Researcher: The target is a DUF7124 domain-containing protein from Haloarculaceae: MPEGGDEGTVSGPVGAGADATSGPHGGDADEMTLAFTYRAAKALADPAAATTDAARWSDWVGIVGDVPTHVLNKFQREHVIDLDFFNGSGTRPTERLAEIGPSSMFYAERMVLVGLADEAGMEPEGWEFRPLEEAAEKAGWALA

The starting design is a 67-residue minibinder: RLRRLIRRLRGLTEEQLEKMIEDFRKNYGSREVQELYNTLKSFGLSPIEILIEFYRWVERRRRRRRR

Folding the sequences together gives this model.
Amino acid sequence: MPEGGDEGTVSGPVGAGADATSGPHGGDADEMTLAFTYRAAKALADPAAATTDAARWSDWVGIVGDVPTHVLNKFQREHVIDLDFFNGSGTRPTERLAEIGPSSMFYAERMVLVGLADEAGMEPEGWEFRPLEEAAEKAGWALA
Amino acid sequence: RLRRLIRRLRGLTEEQLEKMIEDFRKNYGSREVQELYNTLKSFGLSPIEILIEFYRWVERRRRRRRR
Repeated sequence: MPEGGDEGTVSGPVGAGADATSGPHGGDADEMTLAFTYRAAKALADPAAATTDAARWSDWVGIVGDVPTHVLNKFQREHVIDLDFFNGSGTRPTERLAEIGPSSMFYAERMVLVGLADEAGMEPEGWEFRPLEEAAEKAGWALA
Repeated sequence: RLRRLIRRLRGLTEEQLEKMIEDFRKNYGSREVQELYNTLKSFGLSPIEILIEFYRWVERRRRRRRR
């Protein structure tokens, strides 16, 4: 029944071990879901470049923000980005992230929220929080 | 990625699979997804089969958005 993984670099023992120890985001090609807070995404000098880079090593990349949905839509349009998930009208950021569990297509065994330092604690159980400055330094993302 | 998704789907109850379908439809909220869903239901596809087609739709969407 299980046919084995064919996701990127997950085969071979060297790739798994070495990658897990090196990055602020917990390693390359691991099964991972990443979300940016809206405020963190706005603080990136080039949100399109950073989210494209994140998509190279994350299975799903989304954005959550405590702003009206049209603000999130305008932001993504302006930067020509199309992330995999976001919080819709009436759903707070923490609530949306909590919906991403084993019954969501966007679930991964490792789930990370990248936000500004004062947003620590927004993440629900099951999510790791990473301050943007730390994530950007490790990933090589320029800040605005 | 698809093989890992299928493995996870096989471990879920039908109720959980239906919830996943509804979350997907709400997340993308498009006429295209609604029409896809209606078509797949009309062919009698199982929840797992529907979710596999939803994943394929995401992959096609990603390719179209890369113009």

Where does it sit?

Modeller: It lies against the target's loop from Pro102 to Tyr107, near Trp60, Arg96 and the acidic Glu31, Asp59, Asp82 and Asp84. Every structure and binding effect here is a computed prediction, not a measurement. Each mutant is compared with the template, the best design so far.

Researcher: What does Asp23Glu/Glu59Gln do to the binder?

Modeller: The predicted effect is positive, and this becomes the template. In helix 2, Glu23 keeps the salt bridge to target Arg96 and hydrogen bond to Ser104. It adds packing against target Ser104 and Phe106 and a hydrogen bond to Met105's backbone, and no longer sits close to like-charged Glu99. Binder position 59 has no steady contact either way, so glutamate's longer reach is the likelier cause.

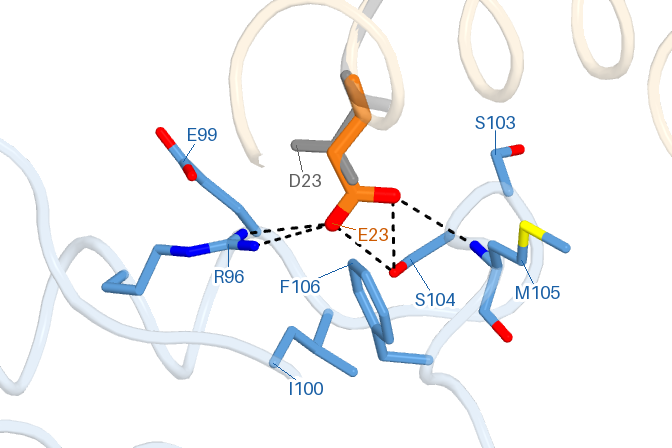
Asp23Glu near target Arg96, Ser104 and Phe106, with the old side chain gray, the new orange and target residues blue. Throughout, dashed lines are the polar contacts of just the one model drawn; the text follows the consensus of the predictions, so the two can differ.

Researcher: And Arg8His/Tyr55Arg?

Modeller: It is predicted to bind much worse. In helix 1, His8 keeps arginine's hydrogen bond to the backbone of target Pro102 but loses the one to Ser104. In helix 4, Arg55 still touches target Trp60 but gives up Met105. Either loss could matter.

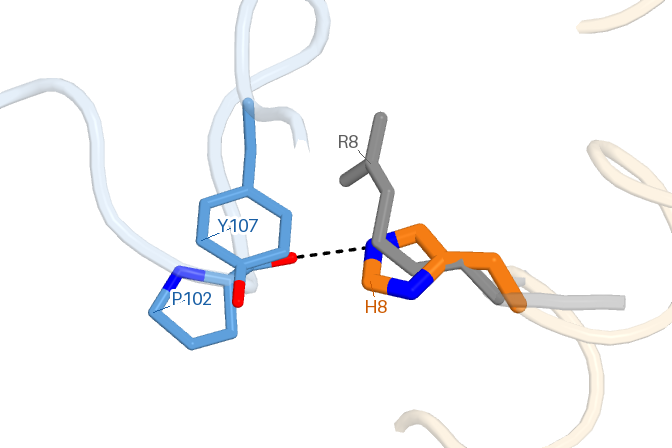
Arg8His beside target Pro102 and Tyr107, with the old binder laid onto the new pose.

Researcher: What about Arg1Ser/Glu23Phe/Arg62Ala?

Modeller: The calculation strongly disfavors it and finds no reliable placement. The replaced residues formed salt bridges with target Asp59, Arg96 and Asp84, respectively, which uncharged side chains cannot do.

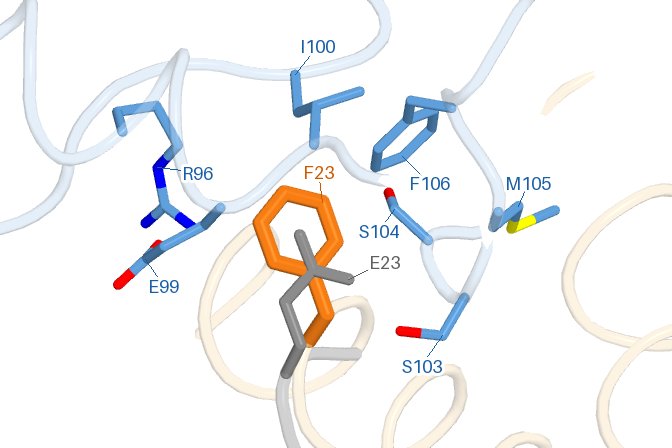
Glu23Phe with target Arg96, Ser104 and Phe106.

Researcher: How does Lys19Arg/Phe24Trp/Lys26Glu fare?

Modeller: It is a far poorer predicted binder. In helix 2, Trp24 keeps the contact with target Met105 and adds Phe106, position 19 still only grazes target Ser103, and position 26 stays free. The contacts don't explain the drop.

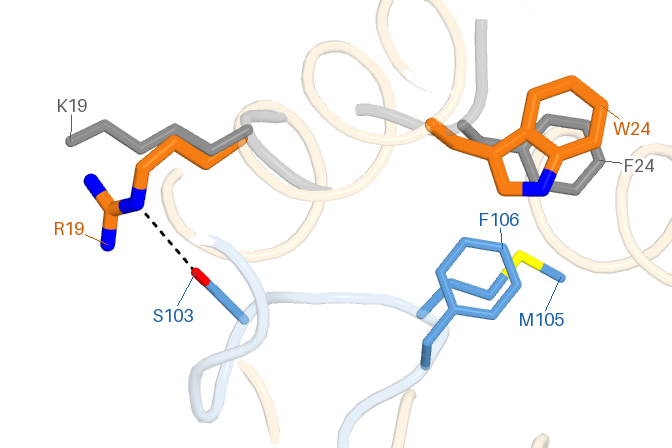
Phe24Trp and Lys19Arg near target Ser103, Met105 and Phe106.

Researcher: And Glu23Ser/Phe24Tyr/Asn27Tyr?

Modeller: The predicted effect is strongly negative, and the binding mode becomes uncertain. Serine cannot supply Glu23's salt bridge. Asn27, also in helix 2, hydrogen-bonds to target Arg96 and the Asp84 backbone while resting against Phe85 and Phe106, an arrangement tyrosine may not match.

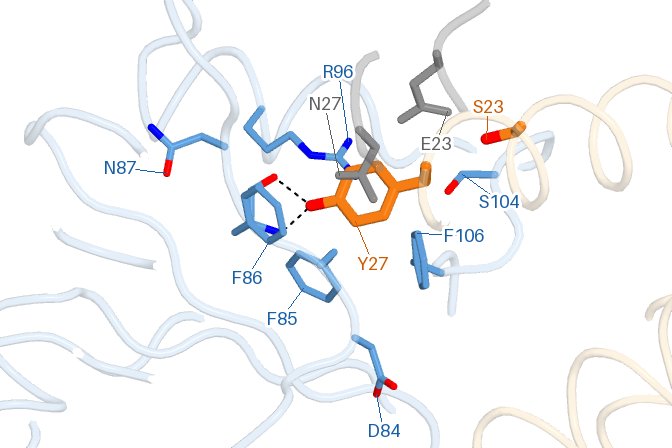
Asn27Tyr and Glu23Ser with target Asp84, Phe85, Arg96 and Phe106.

Researcher: What happens with Asn27Trp/Tyr55Arg?

Modeller: Predicted binding is much worse. Trp27 packs more widely, reaching target Phe86, but loses the hydrogen bond to Arg96. Arg55 trades target Met105 for a salt bridge to Asp59. The binder shifts, and its Arg8 lets go of the target's Pro102 and Ser104 backbone. The new contacts apparently don't compensate.

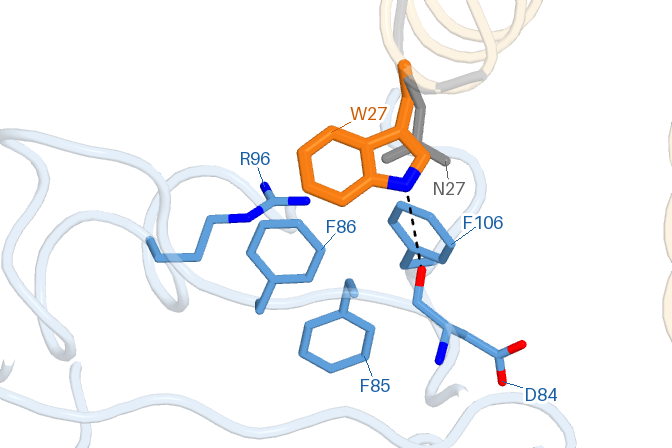
Asn27Trp among target Phe85, Phe86 and Arg96, with the old binder laid onto the new pose.

Researcher: And Asn27Ser/Arg62Met?

Modeller: This is heavily disfavored by the calculation, with no trustworthy pose. Serine may be too short for asparagine's hydrogen bonds, and methionine lacks the charge that pairs Arg62, in helix 4, with target Asp84.

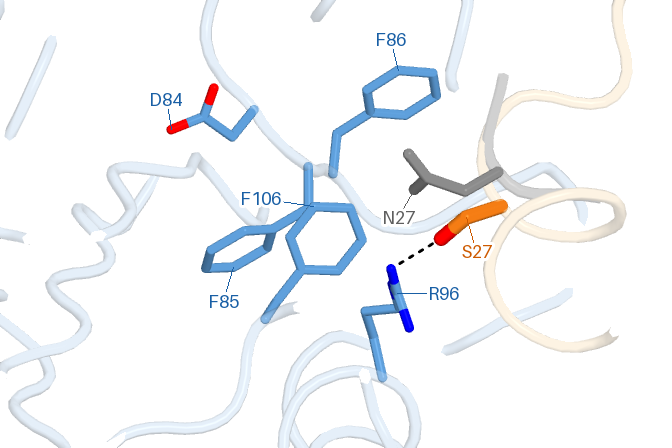
Asn27Ser with target Asp84, Phe85 and Arg96.

Researcher: How about Arg8Lys/Asn27Lys?

Modeller: It is predicted to bind far worse and cannot be placed with confidence. Lysine lacks Arg8's broad hydrogen-bonding head, and at position 27 it could bring a positive charge near target Arg96.

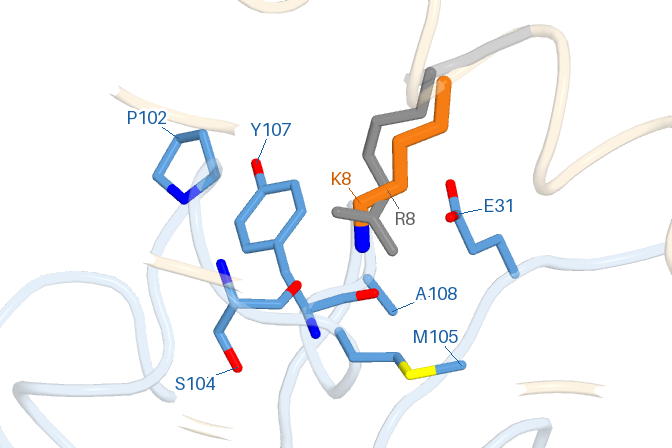
Arg8Lys near target Pro102, Ser104 and Tyr107, with the mutant laid onto the earlier design's pose.

Researcher: What does Arg3Glu/Arg62Lys give?

Modeller: A better predicted binder, which becomes the template. Lys62 preserves arginine's salt bridge to target Asp84 and hydrogen bond to the Asp59 backbone. Position 3, in helix 1, has no steady contact before or after. Nearby, binder Arg4 gains a salt bridge to target Glu31, and binder Leu5 meets target Met105. Helix 1 may settle better, though neither substitution can be credited alone.

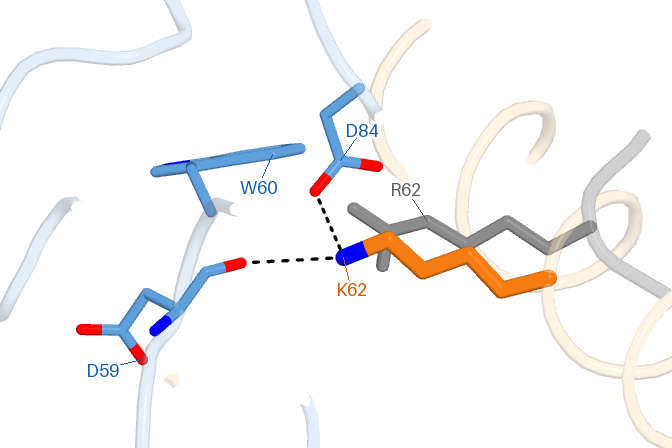
Arg62Lys beside target Asp59, Trp60 and Asp84.

Researcher: And Arg1Lys/Arg8Lys/Phe54Trp?

Modeller: The predicted effect is large and negative. Lys1, at the binder's tip, gains a salt bridge to target Asp30. Lys8 hydrogen-bonds to the target backbone at Ser104 and Tyr107, but loses Pro102 and the packing against Tyr107. In helix 4, Trp54 loses phenylalanine's faint contact with target Met105. The recurring drop with Lys8 suggests that charge alone is insufficient there.

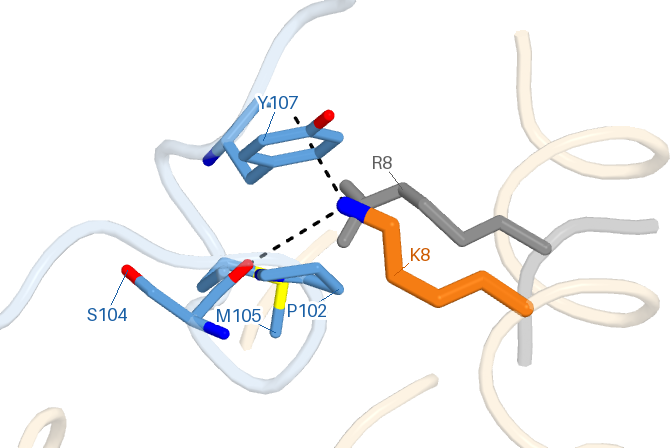
Arg8Lys with target Pro102, Ser104 and Tyr107.

Researcher: What about Tyr55Val/Arg65Tyr?

Modeller: The calculation disfavors it by a wide margin. The smaller Val55 keeps target Met105 but loses Trp60. Tyr65, in helix 4, touches target Asp82 as arginine does, but cannot offer a positive charge. The contacts just gained by binder Arg4 and Leu5 also disappear.

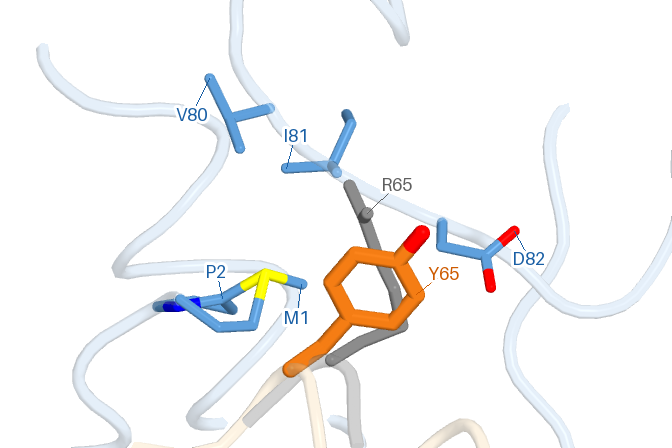
Arg65Tyr near target Val80, Ile81 and Asp82.

Researcher: How does Leu5Phe/Leu9Ala/Phe24Val do?

Modeller: It is predicted to bind better and is the new template. Positions 5 and 24 both still touch target Met105, position 9 in helix 1 still has no steady contact, and binder Lys62 now also packs against target Asp84. Moving the aromatic ring from 24 to 5 may fit the methionine better, but the contacts change too little to tell.

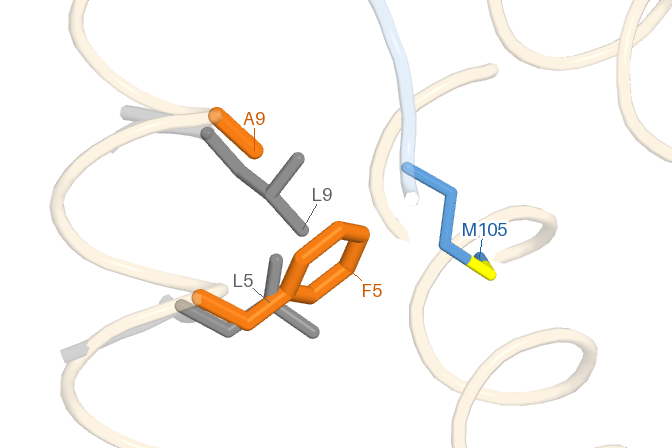
Leu5Phe and Leu9Ala near target Met105.

Researcher: And Lys41Arg/Ser46Thr/Arg60Glu?

Modeller: The predicted effect is about neutral, so the template stays. These binder positions, in helix 3, a loop and helix 4, make no lasting contact with the target before or after.

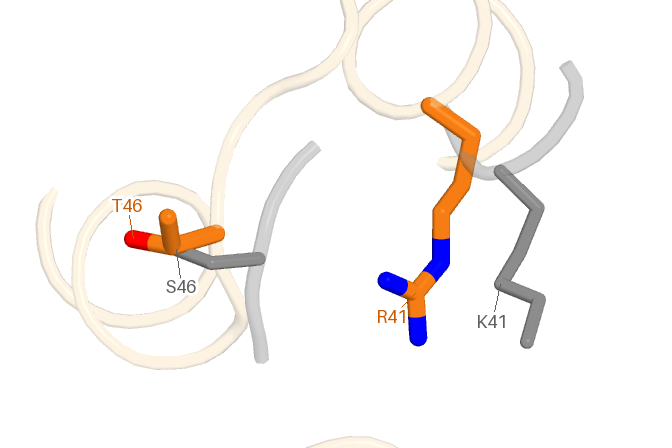
Lys41Arg and Ser46Thr, with no target residue close enough to draw.

Researcher: What about Lys19Ile/Arg31Pro?

Modeller: Predicted binding hardly changes, and the template stands. Isoleucine brushes target Ser103 as lysine does, and binder position 31, in helix 3, stays clear of the target. Binder Leu12 loses its contact with target Ser103 at no evident cost.

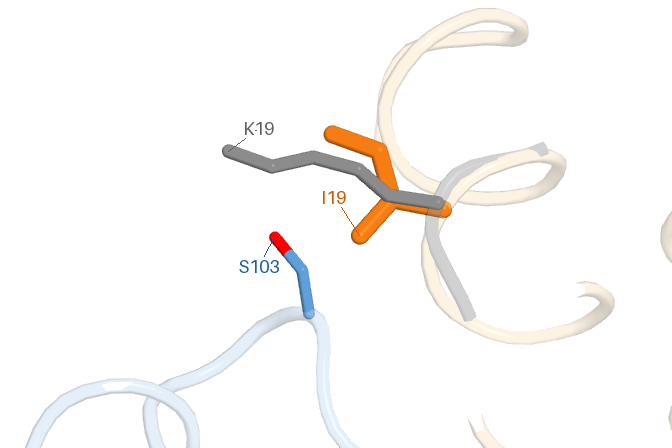
Lys19Ile beside target Ser103.

Researcher: And Phe5Tyr/Lys62Glu?

Modeller: It is a much poorer predicted binder. Tyr5 still rests on target Met105, but Glu62 puts a negative charge beside target Asp84, losing the salt bridge and the hydrogen bond to Asp59. Binder Arg65 also loses its salt bridge to target Asp82, although binder Arg4 gains one to target Asp59. Charge repulsion is the likely cause.

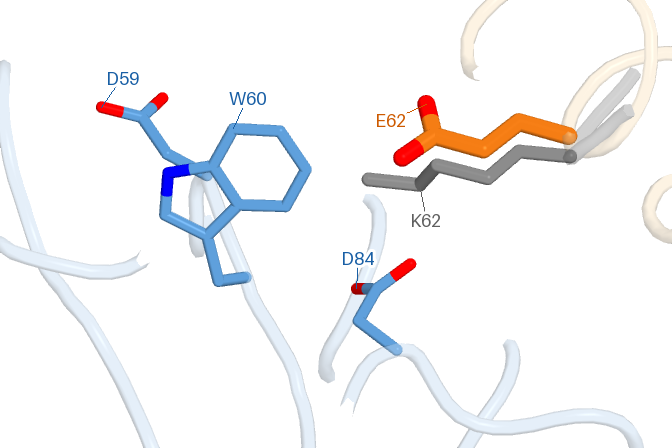
Lys62Glu near target Asp59 and Asp84, with the old binder laid onto the new pose.

Researcher: What does Arg10Lys/Lys19Ile/Lys26Arg do?

Modeller: The calculation rates it about level with the template, which is retained. Position 10, in helix 1, stays out of contact, Ile19 again skims target Ser103, and Arg26 only just reaches target Glu99.

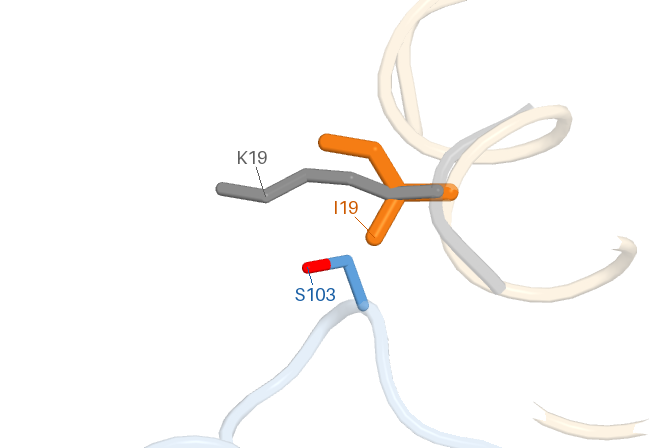
Lys19Ile next to target Ser103.

Researcher: Which design is best overall?

Modeller: The one carrying Arg3Glu/Leu5Phe/Leu9Ala/Asp23Glu/Phe24Val/Glu59Gln/Arg62Lys. It is predicted to bind far better than the start, with a confidently modelled interface.

Its sequence is: RLERFIRRARGLTEEQLEKMIEEVRKNYGSREVQELYNTLKSFGLSPIEILIEFYRWVQRRKRRRRR

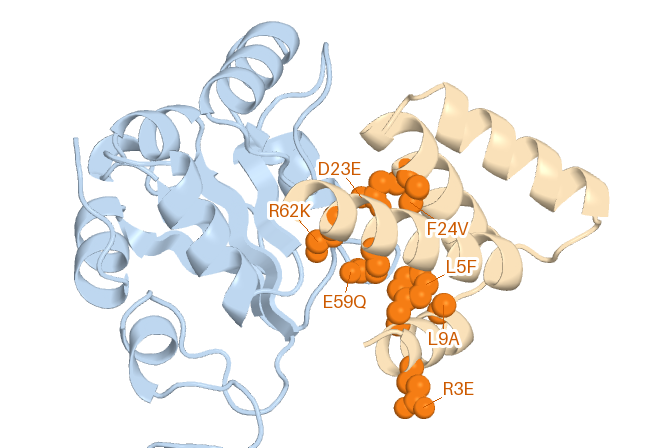
The final complex, with the target pale blue, the binder pale orange and side chains that differ from the start as orange spheres.

Researcher: So what does this target want from a binder?

Modeller: The predictions favor a nonpolar cradle for target Met105, made from binder Phe5, Met20, Val24 and Tyr55, whose ring also reaches target Trp60. They favor specific polar partners around it: arginine at 8 for the target loop's backbone, glutamate at 23 for target Arg96 and Ser104, and asparagine at 27 for the target's Asp84 backbone. The target's acids suit positive side chains, with binder Arg4 facing Glu31, Arg61 and Arg65 facing Asp82, and Lys62 facing Asp84.

The calculations disfavor mutants that replace Arg8, Glu23, Asn27 or Tyr55, put tryptophan or tyrosine at 24, or remove the positive charge at 62. Peripheral positions such as 19, 41 and 46 appear tolerant. Because substitutions always come in groups, each single-position preference remains an inference.